# Mutating a minibinder against a Polaromonas DUF2867 protein

The target is a DUF2867 domain-containing protein from an unclassified Polaromonas.

Target sequence, possibly one domain of the protein: MVQSVPIPAACPLATTQHNADFADAYQVLVPASALTATEIYRAITRRTPAWVEKLMWLRNRVVQPFGLKNLGAMSAVREGEALPGQRMGLFEVVSSNAHELILQDDDKHLVARLSVLKETHDGTHDKLTLSTVVHIHNTLGRTYMFFVGPAHKVIAPAVMRRAPQAVAASLRESGP

Its site is helical. Hydrophobic target residues such as Trp51, Leu58, Val62, Phe146, Phe147 and Pro150 lie alongside the positively charged Lys54, Arg61, Arg161 and Arg162.

The starting binder, 75 residues long: SEEEDERELAAVFLAYFDKLEKAKANGISKKTLLYAHKIFKEAANDPEVQKLIKSPKLRKAIQKKMKKAKKAINA

Co-folded model of the target and the binder:
């Protein structure tokens, strides 16, 4: 069950939330595992439903006349280490460790930062939180968020709802 | 589930047309709002989207909000 929650205090994005033009977080329980936050993000994005990709295509089409960057497909996540400055699907890596992946899309109109945070919940589950913070720089950034915001509020919980199954499937693929 | 996917995708269209209906107060031009309305109308009627939103009740609700939003933009 996906829940809307405050951005966790352990997440660095929590310190910038009060200055943000937009902030939210969604949390779900996933099977406990040794998977890193980056590996979980890849597992989730690799299994992106077609309708989510359709919404991303629509978003790109709507923003195109405003000169905003086409971010490409959500499923275009590459294998390899998640090093700062490298591209992971729609976003650039800010930082990565075993428990948290921080991504951003930074342009002259706005900066959007995402955090995938994995925390221990109990012996059988981990708690996974997707946090988003956006700081708008100008009127074009505000126009962008007007069009993107409604889609985000549906896409983020939909992606998180599939996270438990994506983690479970990733564990089955790497076993026996 | 497919039922959850249908409900969530329909909610995107419902929320967006509702936001367009109210958007003049946000200082966004009529030309911009009509362009956005056109794109989201095309998306709502896209065959791939309609494969996922099968409920006649949800489809009718989306069309109602779409028409209401366009009326508000033009008012």
């Amino acid at each position: 069950m996906v829940q809307s929650v405050p951005i966790p205090a352990a997440c660095p994005l929590a310190t910038t939330q009060h200055n943000a033009d937009f902030a939210d977080a969604y949390q779900v329980l996933v099977p406990a595992s040794a998977l890193t936050a980056t590996e979980i993000y890849r597992a989730i994005t690799r299994r992106t439903p077609a309708w989510v990709e359709k919404l991303m295509w629509l978003r790109n089409r709507v923003v195109q006349p405003f000169g905003l960057k086409n971010l490409g497909a959500m499923s275009a996540v590459r294998e390899g280490e998640a090093l700062p400055g490298q591209r992971m699907g729609l976003f650039e890596v800010v930082s990565s460790n075993a428990h948290e992946l921080i991504l951003q899309d930074d342009d002259k109109h706005l900066v959007a930062r995402l955090s995938v945070l994995k925390e221990t919940h109990d012996g059988t589950h981990d708690k996974l939180t997707l946090s988003t913070v956006v700081h708008i720089h100008n009127t074009l950034g505000r126009t962008y968020m007007f069009f993107v915001g409604p889609a985000h509020k549906v896409i983020a919980p939909a992606v998180m709802r599939r996270a438990p199954q994506a983690v479970a499937a990733s564990l089955r693929e790497s076993g026996p | 589930s497919e039922e959850e996917d249908e409900r969530e995708l329909a909610a995107v269209f419902l929320a967006y047309f509702d936001k367009l209906e109210k958007a003049k107060a946000n200082g966004i031009s009529k030309k911009t709002l009509l362009y956005a309305h056109k794109i989201f109308k095309e998306a709502a009627n896209d065959p791939e989207v309609q494969k996922l939103i099968k409920s006649p009740k949800l489809r009718k609700a989306i069309q109602k909000k779409m028409k209401k939003a366009k009326k508000a933009i033009n008012a």

All structures and binding effects here are computed, not measured, and may be mistaken. Each round mutates the reference, meaning the best binder so far. Residues belong to the binder unless marked as the target's.

## Round 1: I39V and L52G

Are I39V and L52G a help, a hindrance or neither for binding?

Prediction: Neither, really, so the reference stays. In helix 2, the shorter Val39 keeps target Val62 but loses target Arg61. In helix 3, Gly52 gives up leucine's contact with target Trp51. Both contacts appear dispensable here.

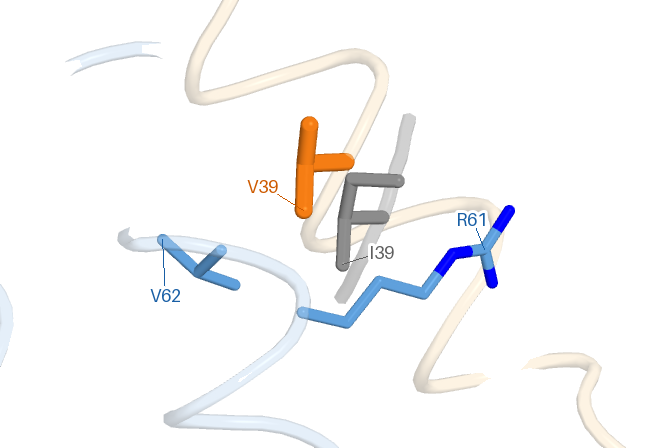
I39V beside target Arg61 and Val62, with the old side chain gray, the new one orange and target residues blue. Here and below, any dashes link polar atoms that lie close in one sampled model; the discussion ignores those that don't recur across predictions.

## Round 2: A15I and Y16F

Should I worry about what A15I and Y16F do to binding?

Prediction: No, they should enhance it greatly, and this variant becomes the reference. In helix 1, Ile15 reaches target Pro150, where alanine has no steady contact. Shedding its hydroxyl, the ring at 16 moves from target Phe147 and Pro150 to target Leu58 and Ala151. Both changes plausibly suit this nonpolar surface, though their shares cannot be separated.

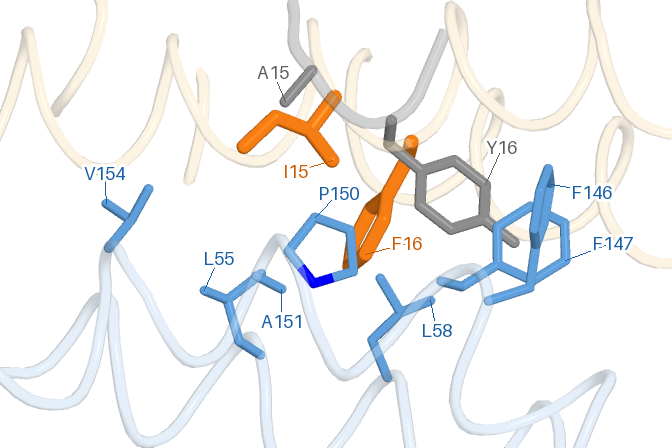
Y16F and A15I among target Leu58, Phe147, Pro150 and Ala151.

## Round 3: E8V and L20Y

Is E8V with L20Y an upgrade over the reference?

Prediction: No, a downgrade. In helix 1, Val8 still meets target Trp51 and Ala158, but loses target Val154 and glutamate's salt bridges to target Arg161 and Arg162. Tyr20 touches target Phe147, as leucine does. Either the lost charge or the bulkier ring could be responsible.

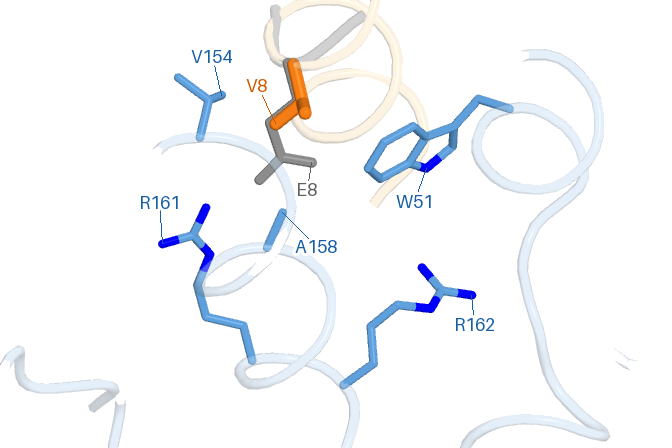
E8V near target Trp51, Ala158, Arg161 and Arg162.

## Round 4: I15A and T32L

Is the I15A and T32L variant affinity-enhancing, affinity-reducing or neutral?

Prediction: Strongly affinity-reducing. Ala15 only grazes target Pro150, and neighboring Phe16 shifts from target Leu58 and Ala151 to target Phe147. In helix 2, Leu32 meets target Phe66 more fully than threonine does, which apparently cannot make up for the looser helix 1 packing.

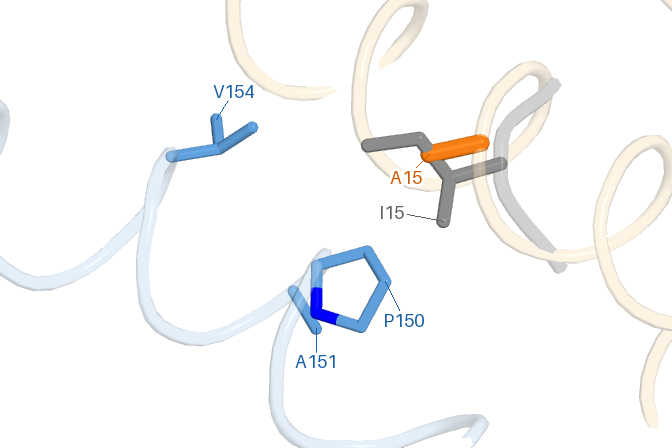
I15A beside target Pro150, Ala151 and Val154.

## Round 5: D5E and I15A

Does D5E with I15A improve on the reference?

Prediction: No, it is a large step backward. In helix 1, Glu5 retains the salt bridge to target Arg162 but loses aspartate's hydrogen bond to target Trp51. Ala15 again withdraws from target Pro150. Two large losses sharing I15A suggest that isoleucine's bulk matters, although neither isolates it.

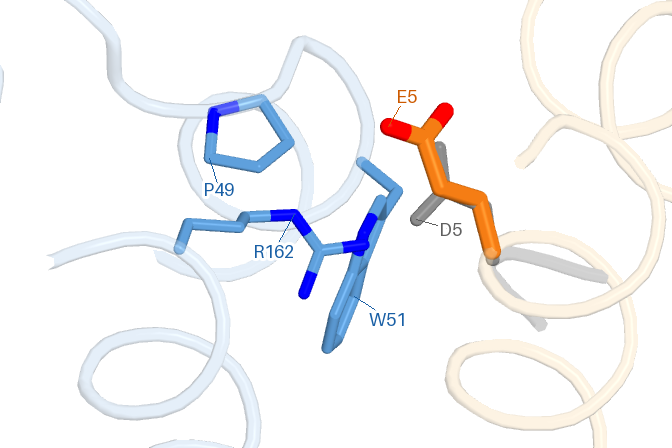
D5E with target Pro49, Trp51 and Arg162.

## Round 6: K19A and V49F

What is the verdict on K19A with V49F: help, hindrance or neither?

Prediction: A hindrance. Lys19 in helix 1 lies across target Phe146, Phe147 and Pro150, whereas alanine misses the proline. Phe49 in helix 3 adds target Leu55 to valine's contact with target Lys54. Losing lysine's long hydrocarbon stem may outweigh that gain, or the new ring may fit poorly.

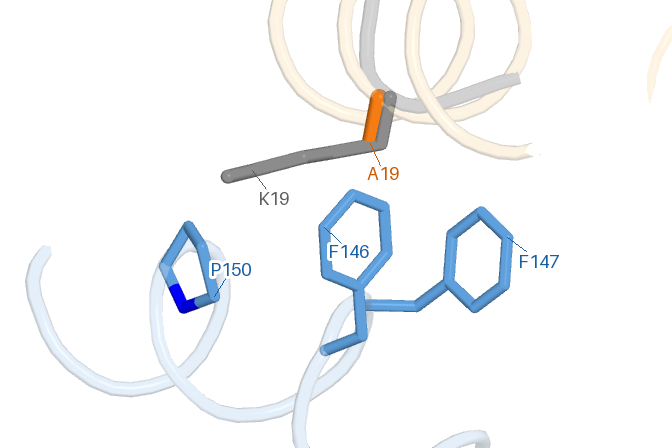
K19A against target Phe146, Phe147 and Pro150.

## Round 7: I28Q and F40V

Are I28Q and F40V any cause for concern?

Prediction: Yes, binding is expected to worsen. In the loop, Gln28 keeps isoleucine's contact with target Thr143 and adds a hydrogen bond. In helix 2, however, Phe40 spans target Leu58, Val62 and Phe147, while valine scarcely reaches the leucine. A hydrogen bond probably cannot repay so much hydrophobic contact.

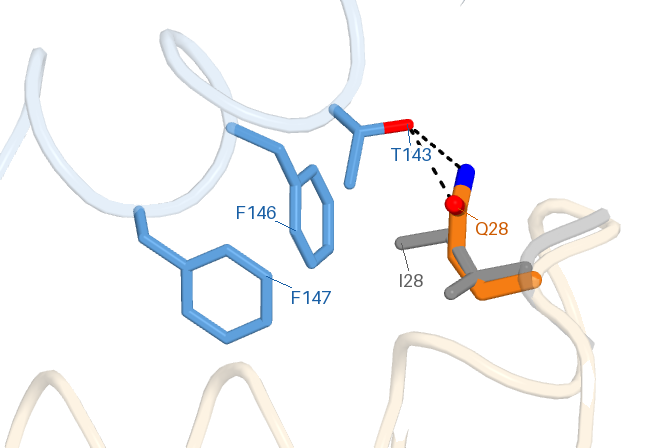
I28Q near target Thr143, Phe146 and Phe147.

## Round 8: E4D and D5M

Do E4D and D5M upgrade the reference?

Prediction: No, they are a major downgrade. The shorter Asp4 loses the salt bridge to target Arg161. Met5 still rests against target Trp51, but forfeits the hydrogen bond to it and the salt bridge to target Arg162. The start of helix 1 seems to need acids that reach these arginines.

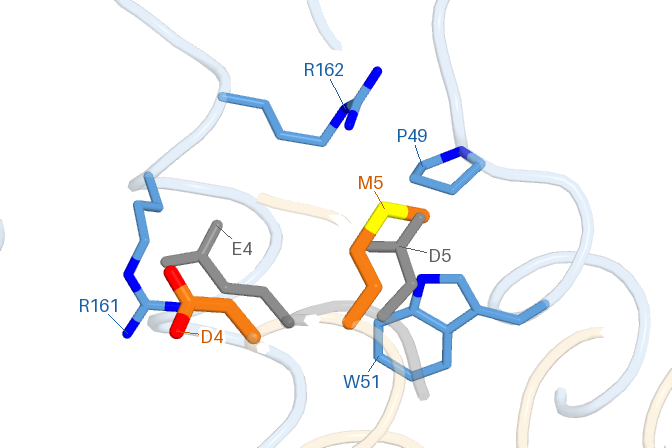
D5M and E4D with target Trp51, Arg161 and Arg162.

## Round 9: N26A and I39P

How would you classify N26A with I39P: affinity-enhancing, affinity-reducing or neutral?

Prediction: Neutral, leaving the reference unchanged. Ala26 in helix 1 preserves asparagine's contact with target Phe146. Pro39 keeps target Val62 and loses target Arg61, as valine does in round 1. Proline usually strains a helix, and Phe16 and Phe40 also lose contacts, so this tolerance is unexplained.

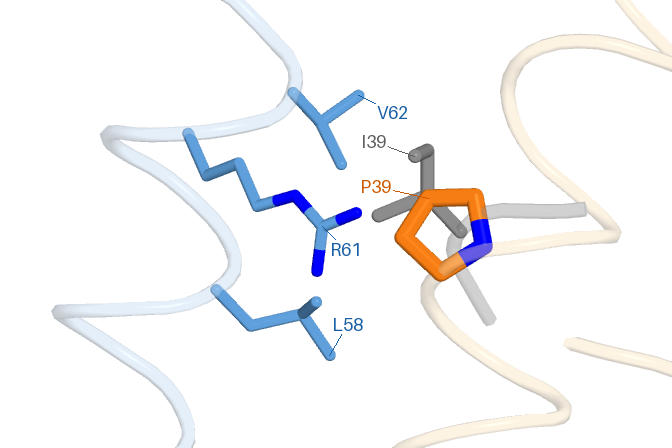
I39P beside target Leu58, Arg61 and Val62.

## Round 10: Y35F and E48R

Is the Y35F and E48R variant an improvement?

Prediction: No, a big step backward. In helix 2, Phe35 stays against target Val62 and Pro65, but lacks the hydroxyl that hydrogen-bonds to the target backbone at Arg61 and Val62. In helix 3, Arg48 replaces an acid near target Lys54 with a like charge. Lost bonds and repulsion may both contribute.

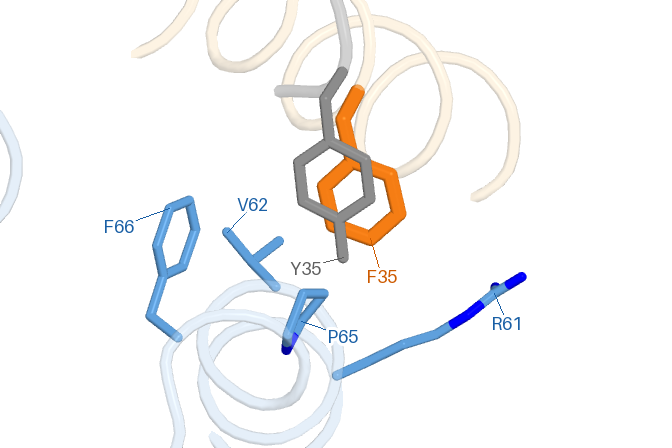
Y35F with target Arg61, Val62, Pro65 and Phe66.

## Round 11: K19M and E48W

Do K19M and E48W help binding, hinder it or do neither?

Prediction: They hinder it. Met19 keeps lysine's partners, and Trp48 spreads over target Ala50, Trp51 and Lys54, where glutamate only brushes the lysine. Those contacts do not explain the decline. Removing the charges might, as might Tyr35 losing its hydrogen bond to target Arg61.

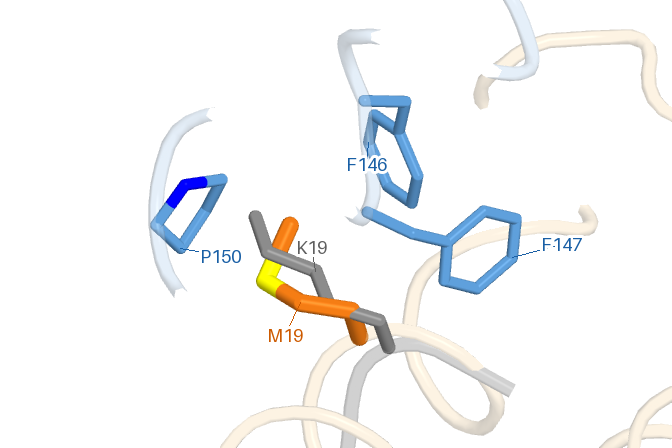
K19M against target Phe146, Phe147 and Pro150.

## Round 12: E8V and E42L

Should E8V with E42L worry me?

Prediction: No, it seems to leave binding alone, and the reference stays. Val8 keeps its nonpolar contacts while losing the salt bridges to target Arg161 and Arg162. Leu42 in helix 2 loses the bridge to target Arg61. These bridges look expendable, which points toward L20Y as the likelier problem in round 3.

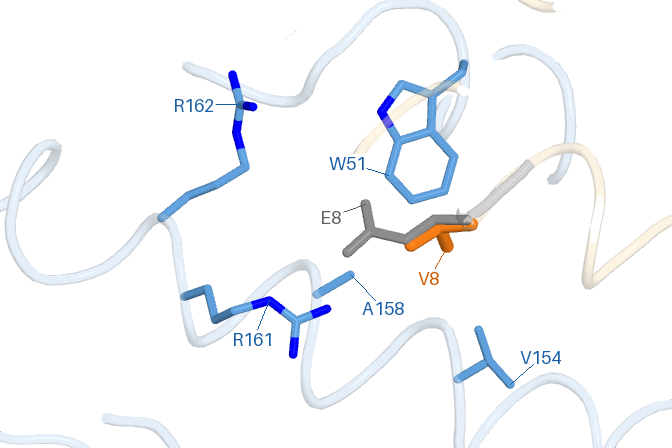
E8V among target Trp51, Val154, Ala158, Arg161 and Arg162.

## Round 13: I15M and F16I

Is I15M with F16I an upgrade for binding?

Prediction: No, a steep downgrade. Met15 keeps target Pro150 and adds target Ala151, but Ile16 loses the ring's contacts with target Leu58 and Ala151 and merely skims target Phe147. A smaller, branched side chain probably cannot fill phenylalanine's space, though methionine may share the blame.

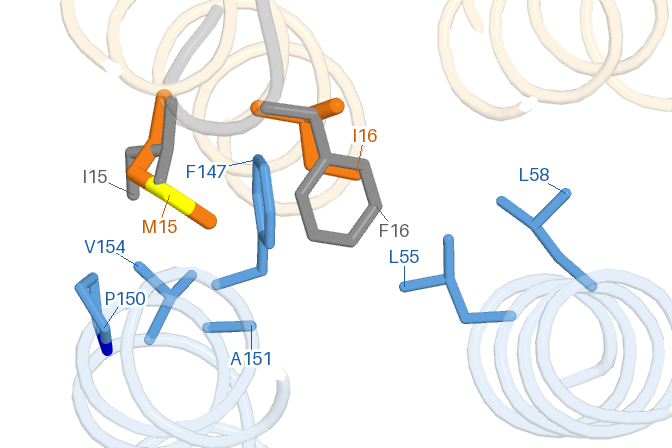
I15M and F16I among target Leu58, Phe147, Pro150 and Ala151.

## Round 14: N26Y and Y35L

Do N26Y and Y35L enhance affinity, reduce it or leave it level?

Prediction: They reduce it. Tyr26 touches target Phe146, as asparagine does. Leu35 retains target Pro65, but loses contact with target Val62 and tyrosine's backbone hydrogen bonds. Together with round 10, this suggests that the Tyr35 hydroxyl is useful.

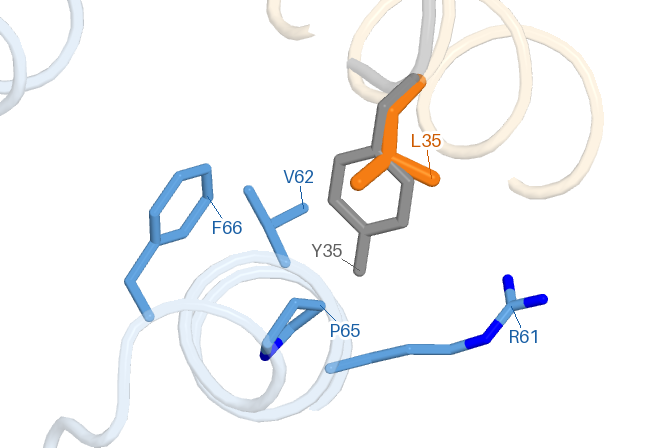
Y35L near target Arg61, Val62, Pro65 and Phe66.

## Round 15: K19R and I39K

Are K19R and I39K an improvement over the reference?

Prediction: Yes, and both enter the new reference. Arg19 keeps lysine's contacts and adds a hydrogen bond to the backbone of target Phe146. Lys39 still touches target Val62 but brings a like charge near target Arg61. The hydrogen bond is a possible explanation, but this pair does not isolate it.

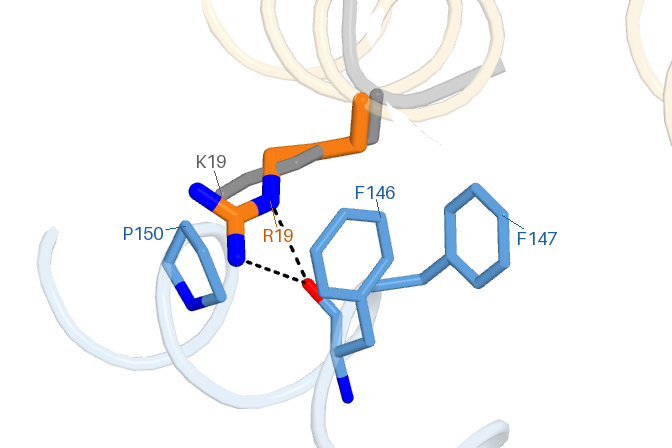
K19R against target Phe146, Phe147 and Pro150.

## Round 16: R19K and K70E

What is your verdict on R19K with K70E: help, hindrance or neither?

Prediction: Neither, so the reference keeps Arg19. Lys19 loses the hydrogen bond to target Phe146 while preserving the packing. Position 70 in helix 4 has no steady target contact either way. Arginine's bond therefore looks unnecessary, and the contacts leave the previous gain unexplained.

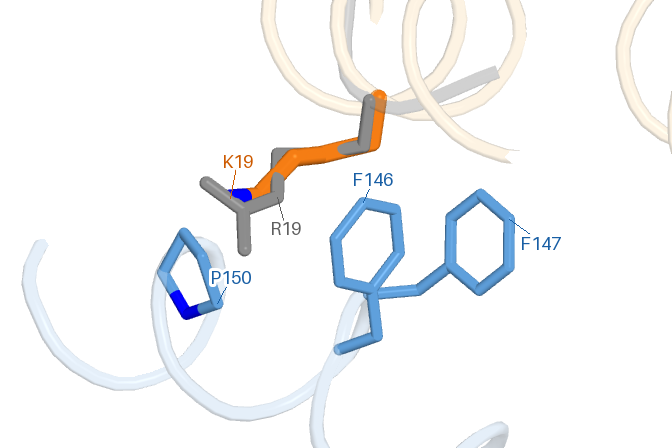
R19K beside target Phe146, Phe147 and Pro150.

## Round 17: A23G and L52M

Need I worry about binding with A23G and L52M?

Prediction: No, it should strengthen, and this variant becomes the reference. Met52 keeps leucine's contact with target Trp51 and extends to target Ala50. Position 23 in helix 1 only grazes target Phe146, before and after. Methionine's flexible reach is a plausible cause, though glycine may contribute.

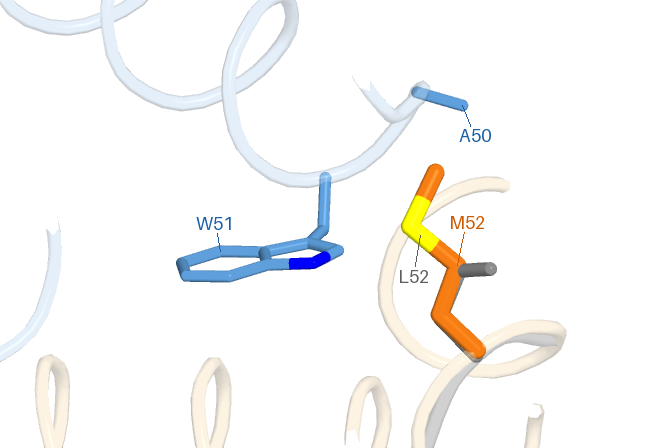
L52M with target Ala50 and Trp51.

## Round 18: N26M and D46W

Is N26M with D46W an upgrade over the reference?

Prediction: No, a sideways move, and it is not kept. Met26 maintains the contact with target Phe146. In the loop, Trp46 still touches target Lys54, but trades aspartate's salt bridge for contact with target Trp57 and Leu58. The added surface may roughly offset the lost charge pair.

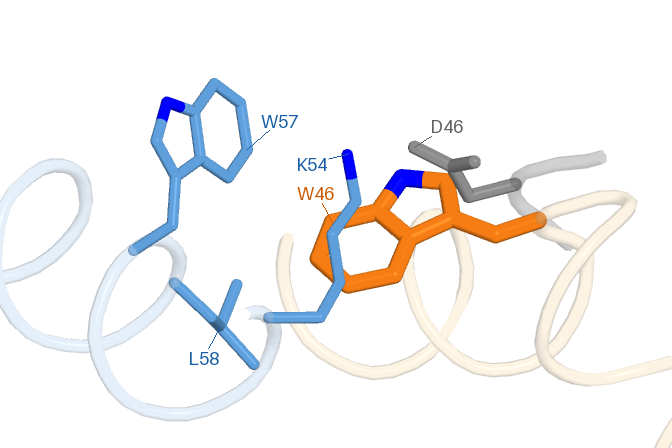
D46W near target Lys54, Trp57 and Leu58.

## What this target wants

The best design comes from round 17. It carries A15I, Y16F, K19R, A23G, I39K and L52M, and is predicted to bind far better than the start, with a confidently modelled interface.

Its sequence: SEEEDERELAAVFLIFFDRLEKGKANGISKKTLLYAHKKFKEAANDPEVQKMIKSPKLRKAIQKKMKKAKKAINA

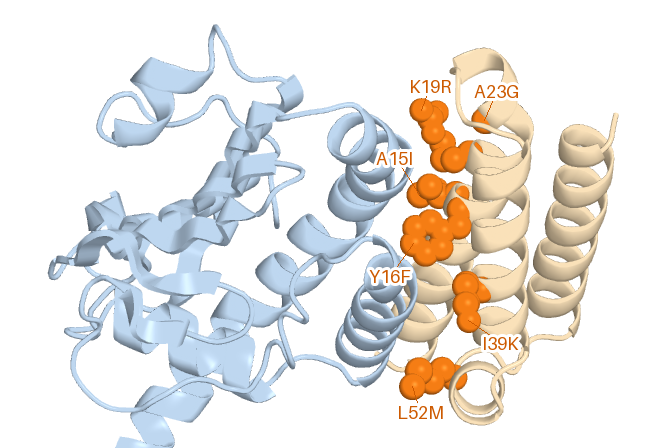
The final complex, with the target pale blue, the binder pale orange and side chains that differ from the start as orange spheres.

The predictions favor a well-filled hydrophobic center: Ile15 on target Pro150, Phe16 by target Phe147 and Ala151, and Phe40 against target Leu58 and Phe147. They also favor a long lysine or arginine at 19 across target Phe146 and Pro150, and possibly methionine at 52 beside target Trp51.

Around that center, they favor Glu4 and Asp5 paired with target Arg161 and Arg162, and Tyr35 hydrogen-bonded to the target backbone. Positions 26 and 39 accept varied side chains, and the salt bridges from 8, 42 and 46 appear replaceable.

Because the mutations come in pairs, these preferences remain inferences. The predictions argue against shrinking 15, 16, 19 or 40, breaking the salt bridges from 4 and 5, removing the hydroxyl at 35, putting tyrosine at 20, or replacing Glu48 with arginine or tryptophan beside target Lys54.